# Refining a nanobody against a bacterial methyltransferase domain protein

Target, a methyltransferase domain protein from Bacteria: MPATPILSDTFDAILCIHVLEHIQEDRKAIHELYRILKPGGWAGISVPIRLDQKTYEDPSITLPEERERAFGETVHVRYYGYDLVDRLSEAGFHVQMYPGKEVDELSRQKYGLRDDENIFYCTKC

Starting nanobody, numbered sequentially along its chain: DVQLVESGGGLVQPGGSLRLSCAASESIADINFMAWYRQGPGEQRELVAVIENDGKKTYADSVKGRFTISRDNAKNMVYLLMSNLRPEDTAVYYCNRLTNEPWGQGTQVTVSS

Computed backbone of the complex, before any changes:
């Protein structure tokens, strides 16, 4: 996977909404989010998630119908579980989960968040 | 800043019951997610149950039908009622608000004949 040209400590805030579940090497993507944020910056992350299980992923599942059965959508490569907090923490983030309804309405409409979706608020110290 | 203190653990026989308590240092009325985790000997910490302010409850498959999470926002308390306990429920139980830190001391539950 090619390295991003973005310098470290560049952004005050990043929104990463419905992205990570499409990326095979999501830990690398999360580490990149951490790297490009300024100290004191934050990332808002939302993905389809089920809190009663750990993340399920299987790279051998590539067919759309198999992905839908395994991950809930034909183009997803995993179904996140409660351990997403741990994946985010591994990159260095402090992580707090908020219900999507606590996000302002303009942001919800702009980024396609439903009221019942959750946001991981991830801060870089 | 919210400190969470777990209590109520103990030694019980298989099939027994316990109620765990989690006392918060601040109001939990505005904290949507309150959760219980557990960590057995040599195991990684795992989620057991989550309760949201609107009353929605989520349970790990291993405890569904046996454990009940509840919250009392007026008392700043979260509870875990554990019934029909099994040896595999032996663990240190932690209360958390779905963050990677901080973690309290936990409360030990031991299910043994």
């Amino acid at each position: 996977m090619p390295a991003t040209p973005i310098l470290s400590d560049t952004f005050d805030a990043i929104l990463c909404i419905h992205v990570l579940e499409h990326i095979q090497e999501d830990r690398k993507a999360i580490h990149e989010l951490y790297r490009i944020l300024k100290p004191g910056g934050w990332a808002g992350i939302s993905v389809p998630i089920r809190l009663d299980q750990k993340t399920y992923e299987d790279p051998s599942i590539t067919l759309p119908e198999e992905r839908e059965r395994a991950f809930g959508e034909t183009v997803h490569v995993r179904y996140y579980g409660y351990d997403l907090v741990d994946r985010l923490s591994e990159a260095g983030f402090h992580v707090q989960m908020y219900p999507g309804k606590e996000v302002d309405e303009l942001s919800r409409q702009k980024y396609g968040l439903r009221d019942d979706e959750n946001i991981f608020y991830c801060t870089k110290c | 800043d919210v400190q969470l203190v777990e209590s109520g653990g103990g030694l019980v026989q298989p099939g027994g019951s316990l109620r765990l308590s989690c006392a918060a240092s601040e109001s939990i009325a505005d904290i949507n997610f309150m959760a219980w985790y557990r960590q057995g000997p040599g195991e990684q910490r795992e989620l057991v149950a989550v309760i949201e302010n609107d009353g929605k409850k989520t349970y790990a498959d291993s405890v569904k039908g046996r454990f009940t999470i509840s919250r009392d926002n007026a008392k700043n308390m979260v509870y875990l009622l554990m019934s029909n306990l099994r040896p595999e429920d032996t663990a240190v139980y932690y209360c958390n608000r779905l963050t990677n830190e901080p973690w309290g001391q936990g409360t030990q539950v031991t299910v043994s004949s």

All structures and binding effects here are predictions, and experiments might show something different.

## Trial 1: E101R

The first change reverses the charge of the binder's Glu101, a CDR3 residue that only grazes the target's His94. Carrying E101R, the binder is predicted to attach less firmly, and the starting design remains the baseline. The variant has no reliable docked position, so there are no contacts to explain the loss.

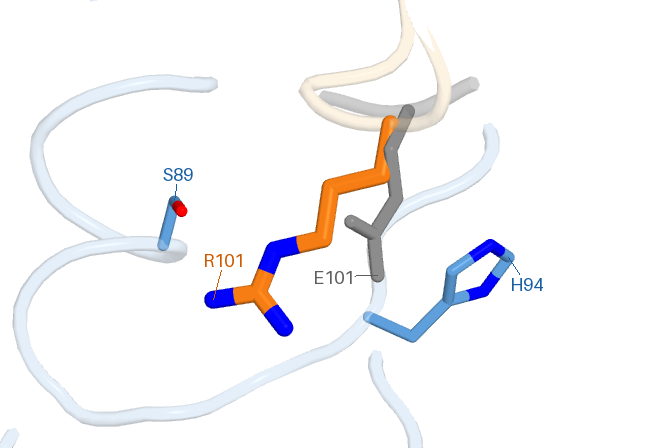
E101R near the target's Ser89 and His94, with the old side chain in gray, the new one in orange and target residues in blue. In every panel, a dashed line is a polar contact in that particular model; the text follows the consensus of the predictions, so the two can differ.

## Trial 2: R97H

The binder's Arg97, in CDR3, hydrogen-bonds through its backbone to the target's Gln96. The model estimates that R97H greatly diminishes binding, so the baseline stays. The variant cannot be placed with confidence. Histidine has the same backbone atoms to offer, which suggests that the arginine side chain matters indirectly, perhaps by shaping the loop.

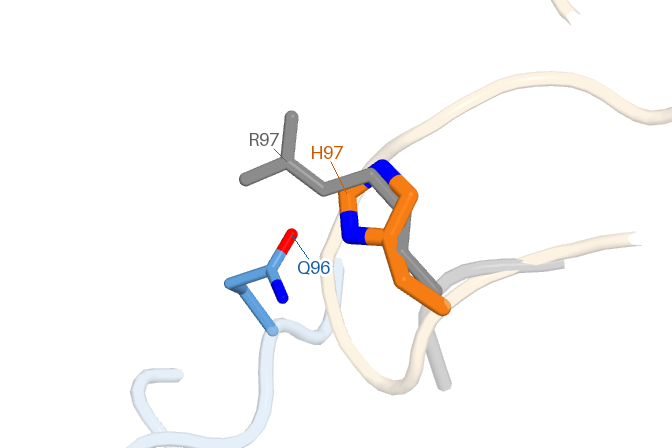
R97H laid onto the earlier design's pose, beside the target's Gln96.

## Trial 3: N32Y

In CDR1, the binder's Asn32 rests against the target's Pro99. With N32Y, predicted affinity goes up, and this variant becomes the baseline.

Tyr32 keeps the proline contact, reaches the target's Lys101 and Glu102, and hydrogen-bonds to that lysine. A broad aromatic ring probably covers the proline and the lysine's hydrocarbon stem better than a small amide can. CDR3 also gains hydrogen bonds: the binder's Leu98 and Asn100 pair backbone to backbone with the target's Met97 and Val95, and the binder's Thr99 bonds to the target's His94.

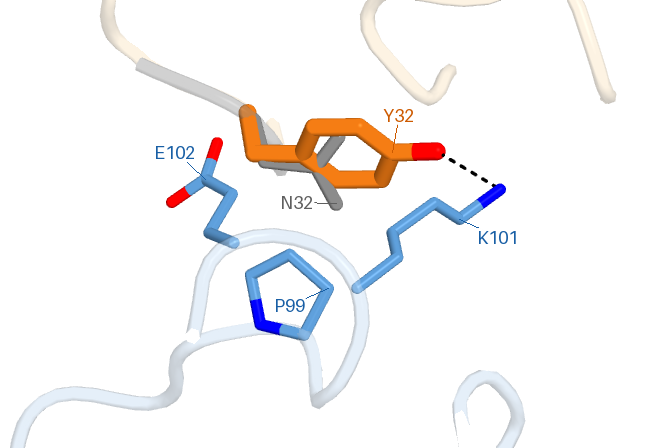
N32Y with the target's Pro99, Lys101 and Glu102.

## Trial 4: E101Y

In the new baseline, the binder's Glu101 lies against the target's His94 and bonds to it through the backbone. The predicted effect of E101Y on binding is unfavorable, and the change is dropped.

Tyr101 still touches His94 but loses the hydrogen bond. CDR3 picks up contacts with the target's Leu51, Val95 and Ser89, while giving up bonds to Gln96, Met97 and His94 at other positions. The ring seems to shift the loop away from its better alignment along the target's strand.

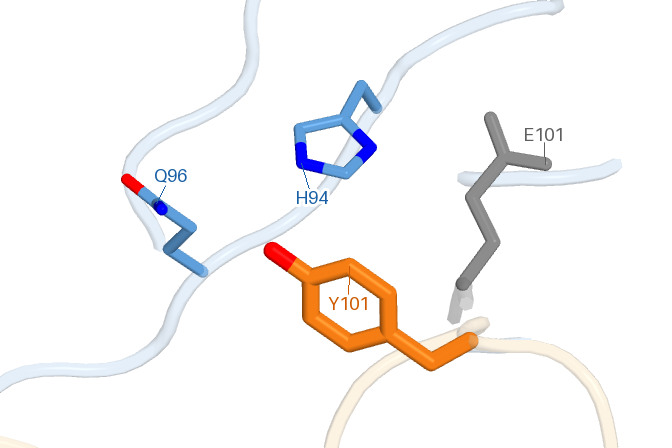
E101Y with the target's His94 and Gln96.

## Trial 5: E101R

Arginine now replaces the binder's Glu101, with its packing and backbone bond to the target's His94, in the design containing Tyr32. Carrying E101R, this binder is expected to hold the target more firmly. N32Y/E101R becomes the baseline.

Arg101 preserves both interactions with His94, and the binder's Asn100 gains a hydrogen bond to the target's Ser89. No salt bridge appears at this position to account for the gain. The same change was unfavorable in trial 1, so its value depends on Tyr32, possibly because CDR3 is better seated in that background.

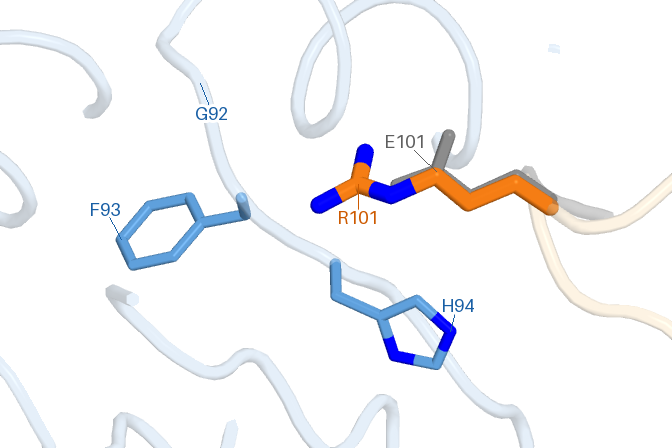
E101R with the target's Gly92, Phe93 and His94.

## Trial 6: T58R

The binder's Thr58, in CDR2, sits against the target's Leu51 and Asp52. The model estimates that T58R sharply reduces binding, and threonine is kept. No dependable complex emerges. A positive charge might seem a good match for Asp52, but the binder's Lys64 already pairs with it, and arginine may simply be too large here.

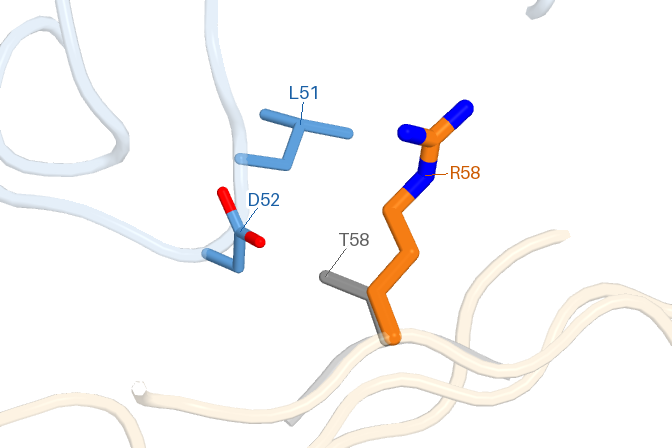
T58R with the target's Leu51 and Asp52.

## Trial 7: V50K

Val50, also in the binder's CDR2, makes only glancing contact with the target's Leu51. Predicted affinity falls steeply with V50K, leaving the baseline as it is. The variant's placement is uncertain. One plausible cost is putting a long, charged side chain next to a hydrophobic leucine, where it could lose water without finding a partner.

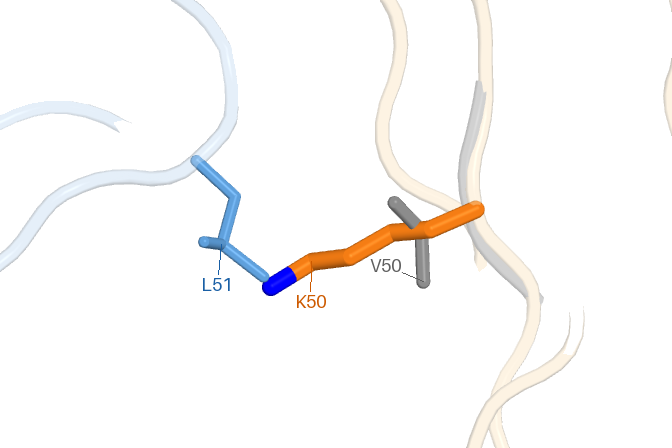
V50K laid onto the earlier design's pose, near the target's Leu51.

## Trial 8: Y32R

The binder's Tyr32 covers the target's Pro99 and Lys101 and hydrogen-bonds to the lysine. The computed effect of Y32R on binding is strongly unfavorable, so tyrosine stays. The model finds no trustworthy arrangement for the pair. Arginine removes the aromatic ring and brings a positive charge toward the target's Lys101, and either could be responsible.

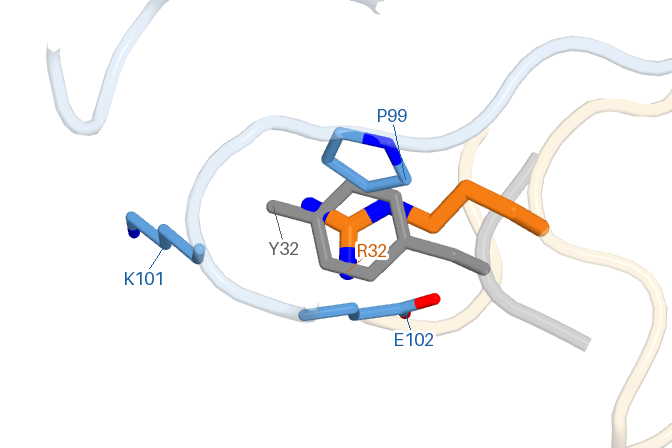
Y32R with the target's Pro99, Lys101 and Glu102.

## Trial 9: R101K

This change keeps the positive charge of the binder's Arg101, which touches the target's His94 and forms a backbone hydrogen bond with it. Carrying R101K, the binder is predicted to attach far less firmly. Arginine is retained.

Lys101 of the binder keeps the packing but loses the bond, and the binder's Leu98 loses its backbone bonds to the target's Gln96 and Met97. At the target's Tyr82, the binder's Leu47 gains a backbone bond while its Glu46 loses contact. Charge alone evidently does not explain arginine's advantage. As with tyrosine here, the decline accompanies a loss of CDR3 backbone bonds.

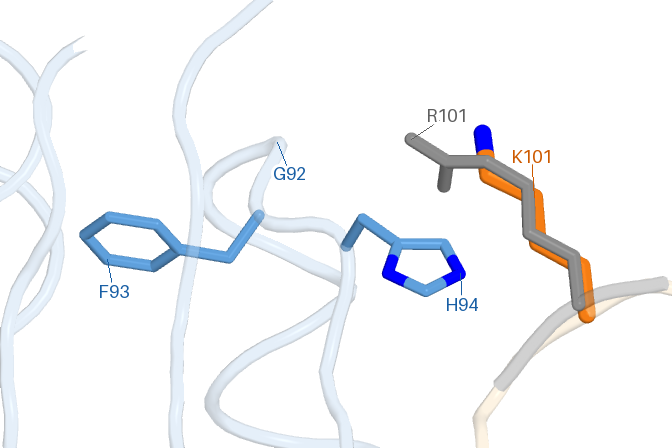
R101K with the target's Gly92, Phe93 and His94.

## Trial 10: T58H

Histidine now takes the place of the binder's Thr58, next to the target's Leu51 and Asp52. The model estimates that T58H greatly weakens binding, and the baseline is unchanged. Again there is no credible docked structure. Arginine and histidine differ in shape and usual charge, but both are bigger than threonine, which points to limited room or a need for its compact, branched shape.

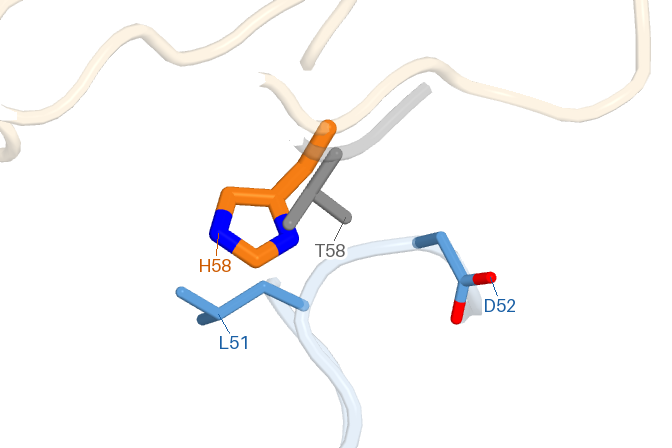
T58H with the target's Leu51 and Asp52.

## Trial 11: L98I

The binder's Leu98, in CDR3, packs against the target's Met97, and its backbone bonds to both Gln96 and Met97. Predicted affinity rises with L98I, making N32Y/L98I/E101R the baseline.

Ile98 keeps all these interactions, and the binder's Phe33 gains contact with the target's Asn118. The local contacts do not explain the improvement. Isoleucine branches close to the backbone and favors extended conformations, so it may steady this stretch against the target's strand while staying hydrophobic.

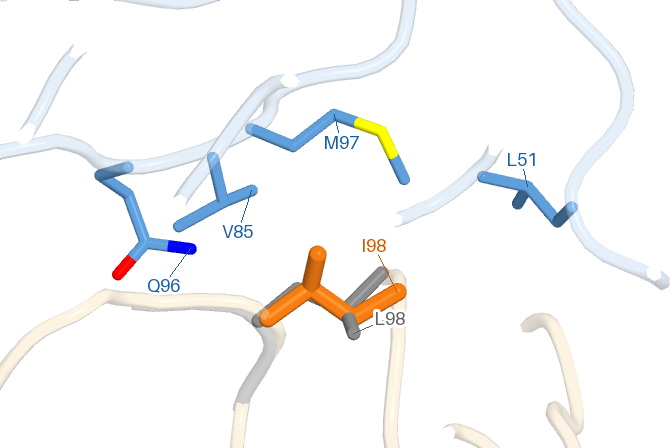
L98I with the target's Leu51, Val85, Gln96 and Met97.

## Trial 12: Y59F

Y59F removes the hydroxyl from the binder's Tyr59, a CDR2 residue that just brushes the target's Asp52. Its predicted effect on binding is essentially nil, and the baseline keeps tyrosine. Phe59 makes the same marginal contact, so the hydroxyl appears to contribute little.

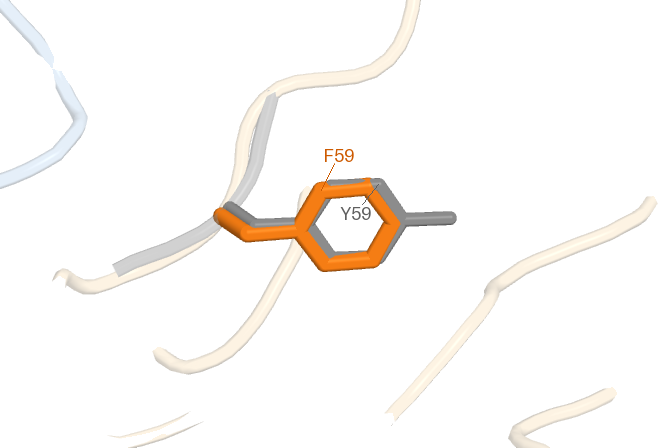
Y59F, with no target residue close enough to be drawn.

## Trial 13: T99F

The binder's Thr99, in CDR3, lies against the target's Gln96 and hydrogen-bonds to His94 and to the backbone of Val95. Carrying T99F, the binder is expected to grip much more weakly, so the change is set aside. The variant does not dock convincingly. Phenylalanine has no hydroxyl for hydrogen bonding, and its ring probably crowds a closely fitted site.

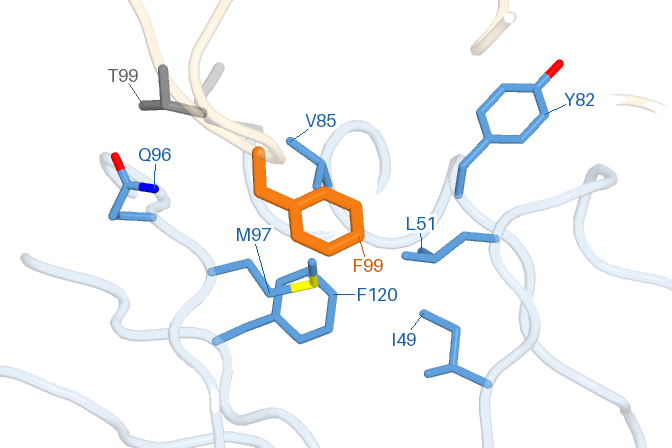
T99F laid onto the earlier design's pose, among target residues including Tyr82, Val85, Gln96 and Met97.

## Trial 14: T99S

Serine keeps the hydroxyl but lacks the methyl group of the binder's Thr99, which contacts the target's His94, Val95 and Gln96. The model estimates that T99S diminishes binding, and threonine stays.

Ser99 retains the Val95 bond and the Gln96 contact but loses the bond to His94. The binder's Arg97 and Ile98 lose their backbone bonds to the target's Gln96, although Arg97 now packs against it. The salt bridge from the binder's Asp54 to the target's Lys101 also disappears. Threonine's methyl group likely helps orient both the hydroxyl and the surrounding backbone.

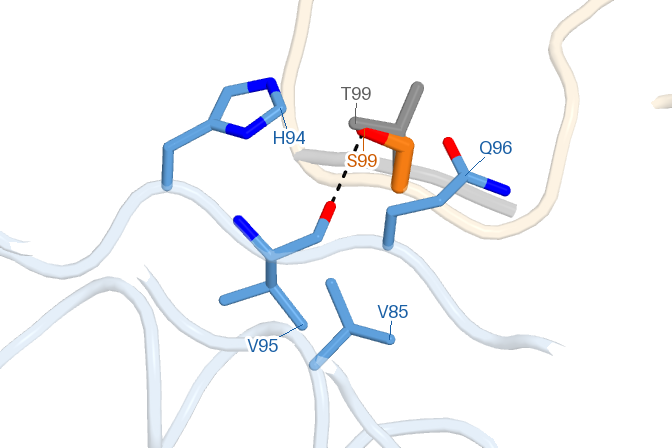
T99S with the target's Val85, His94, Val95 and Gln96.

## Trial 15: I98H

The binder's Ile98 touches the target's Met97 and makes backbone bonds to Gln96 and Met97. With I98H, computed affinity drops sharply, and isoleucine is kept. The binding position becomes uncertain. Since leucine and isoleucine both fit here, a polar ring is probably a poor match for the hydrophobic surface around the methionine.

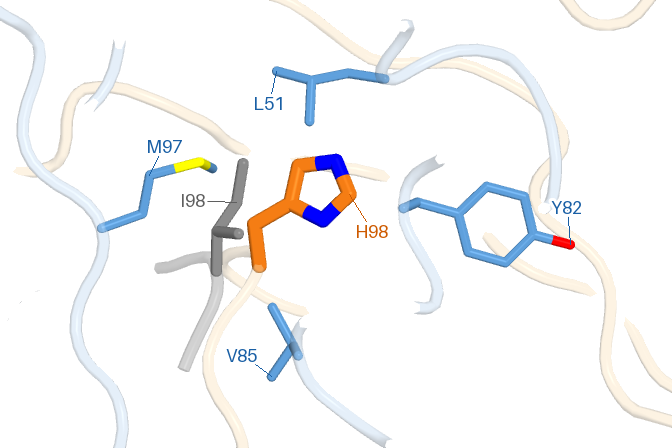
I98H with the target's Leu51, Tyr82, Val85 and Met97.

## Trial 16: Y32W

Y32W enlarges the ring of the binder's Tyr32, which lies on the target's Pro99 and Lys101 and hydrogen-bonds to the latter. The predicted effect on binding is about neutral, and the baseline stands.

Trp32 packs against both residues without the hydrogen bond. The binder's Asp54 also loses its salt bridge to the target's Lys101, and the binder's Glu46 loses contact with the target's Tyr82. That the prediction holds up suggests aromatic packing matters more here than the hydroxyl, though the larger ring may be compensating for the losses.

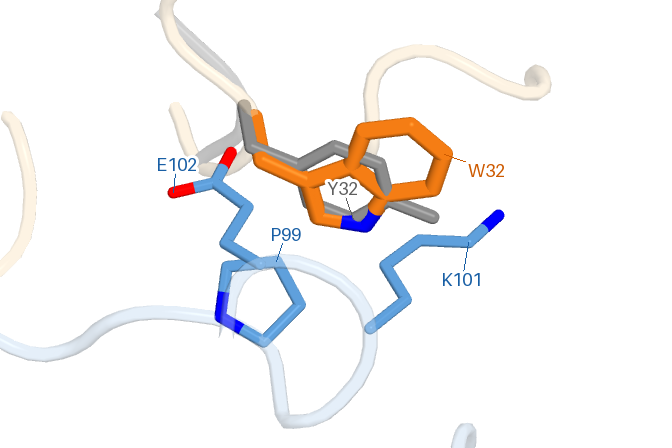
Y32W with the target's Pro99, Lys101 and Glu102.

## Trial 17: R97Y

Tyrosine replaces the binder's Arg97, whose backbone bonds to the target's Gln96. Carrying R97Y, the binder is predicted to attach much less firmly, and arginine remains.

Tyr97 makes no consistent contact with the target. The binder's Tyr32 trades the target's Lys101 for Tyr98 and Glu102, and the binder's Glu46 leaves the target's Tyr82. These distant shifts suggest that the whole binder sits differently. Both rings tried at position 97 fare badly, consistent with a structural role for arginine.

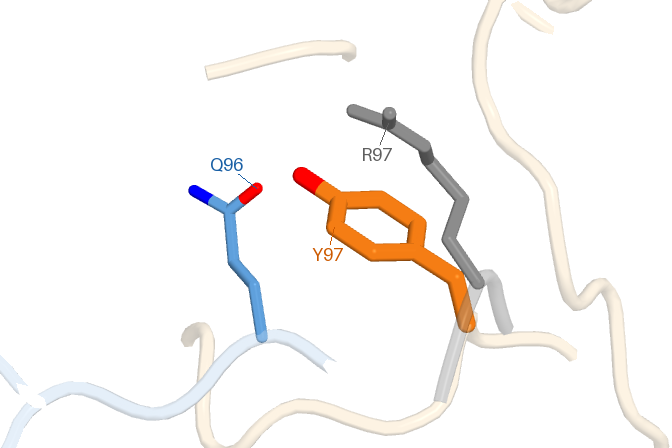
R97Y beside the target's Gln96.

## What the target wants

The best design carries N32Y/L98I/E101R. Its modelled interface is confident, and its predicted binding is far better than that of the starting design.

Final sequence: DVQLVESGGGLVQPGGSLRLSCAASESIADIYFMAWYRQGPGEQRELVAVIENDGKKTYADSVKGRFTISRDNAKNMVYLLMSNLRPEDTAVYYCNRITNRPWGQGTQVTVSS

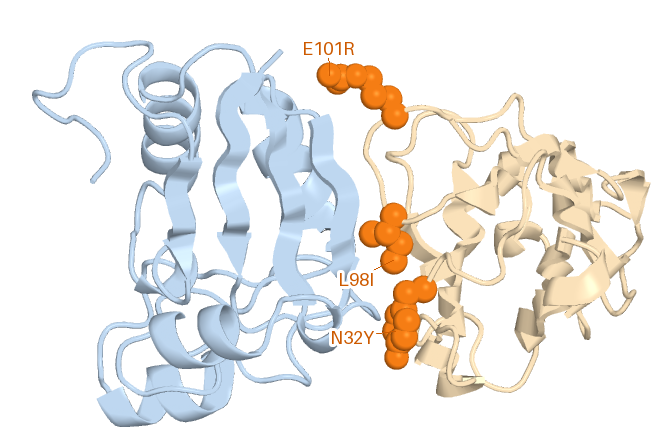
The final complex, with the target in pale blue, the binder in pale orange and side chains that differ from the start as orange spheres.

Above all, the predictions favor a CDR3 that hydrogen-bonds along the target's strand from His94 to Met97. In the binder, they favor arginine at 97, an aliphatic side chain at 98 with isoleucine ahead of leucine, and threonine at 99. Arginine is preferred at 101, but only with Tyr32 present. The binder's Asn100, never varied, bonds to the target's Ser89 and the backbones of Phe93 and Val95.

Over the target's Pro99 and Lys101, they favor an aromatic residue at binder position 32, either tyrosine or tryptophan. Beside the target's Leu51 and Asp52, they favor keeping the binder's compact Thr58 and nonpolar Val50, while position 59 accepts tyrosine or phenylalanine.

Other contacts go untested. The binder's Phe33 lies against the target's Met97, Tyr98, Pro99 and Asn118, and its Glu46 and Leu47 meet the target's Tyr82. The binder's Gln44 hydrogen-bonds to the target's Lys54, and its Asp54 and Lys64 form salt bridges with the target's Lys101 and Asp52. The binder's Asp61 remains near the like charge of that aspartate.

In the binder, the predictions argue against the rings tried at 97, 98, 99 and 101, bulk at 58, and positive charge at 32 or 50. Even conservative swaps call for care, since serine at 99 and lysine at 101 both cost CDR3 hydrogen bonds and lower predicted binding.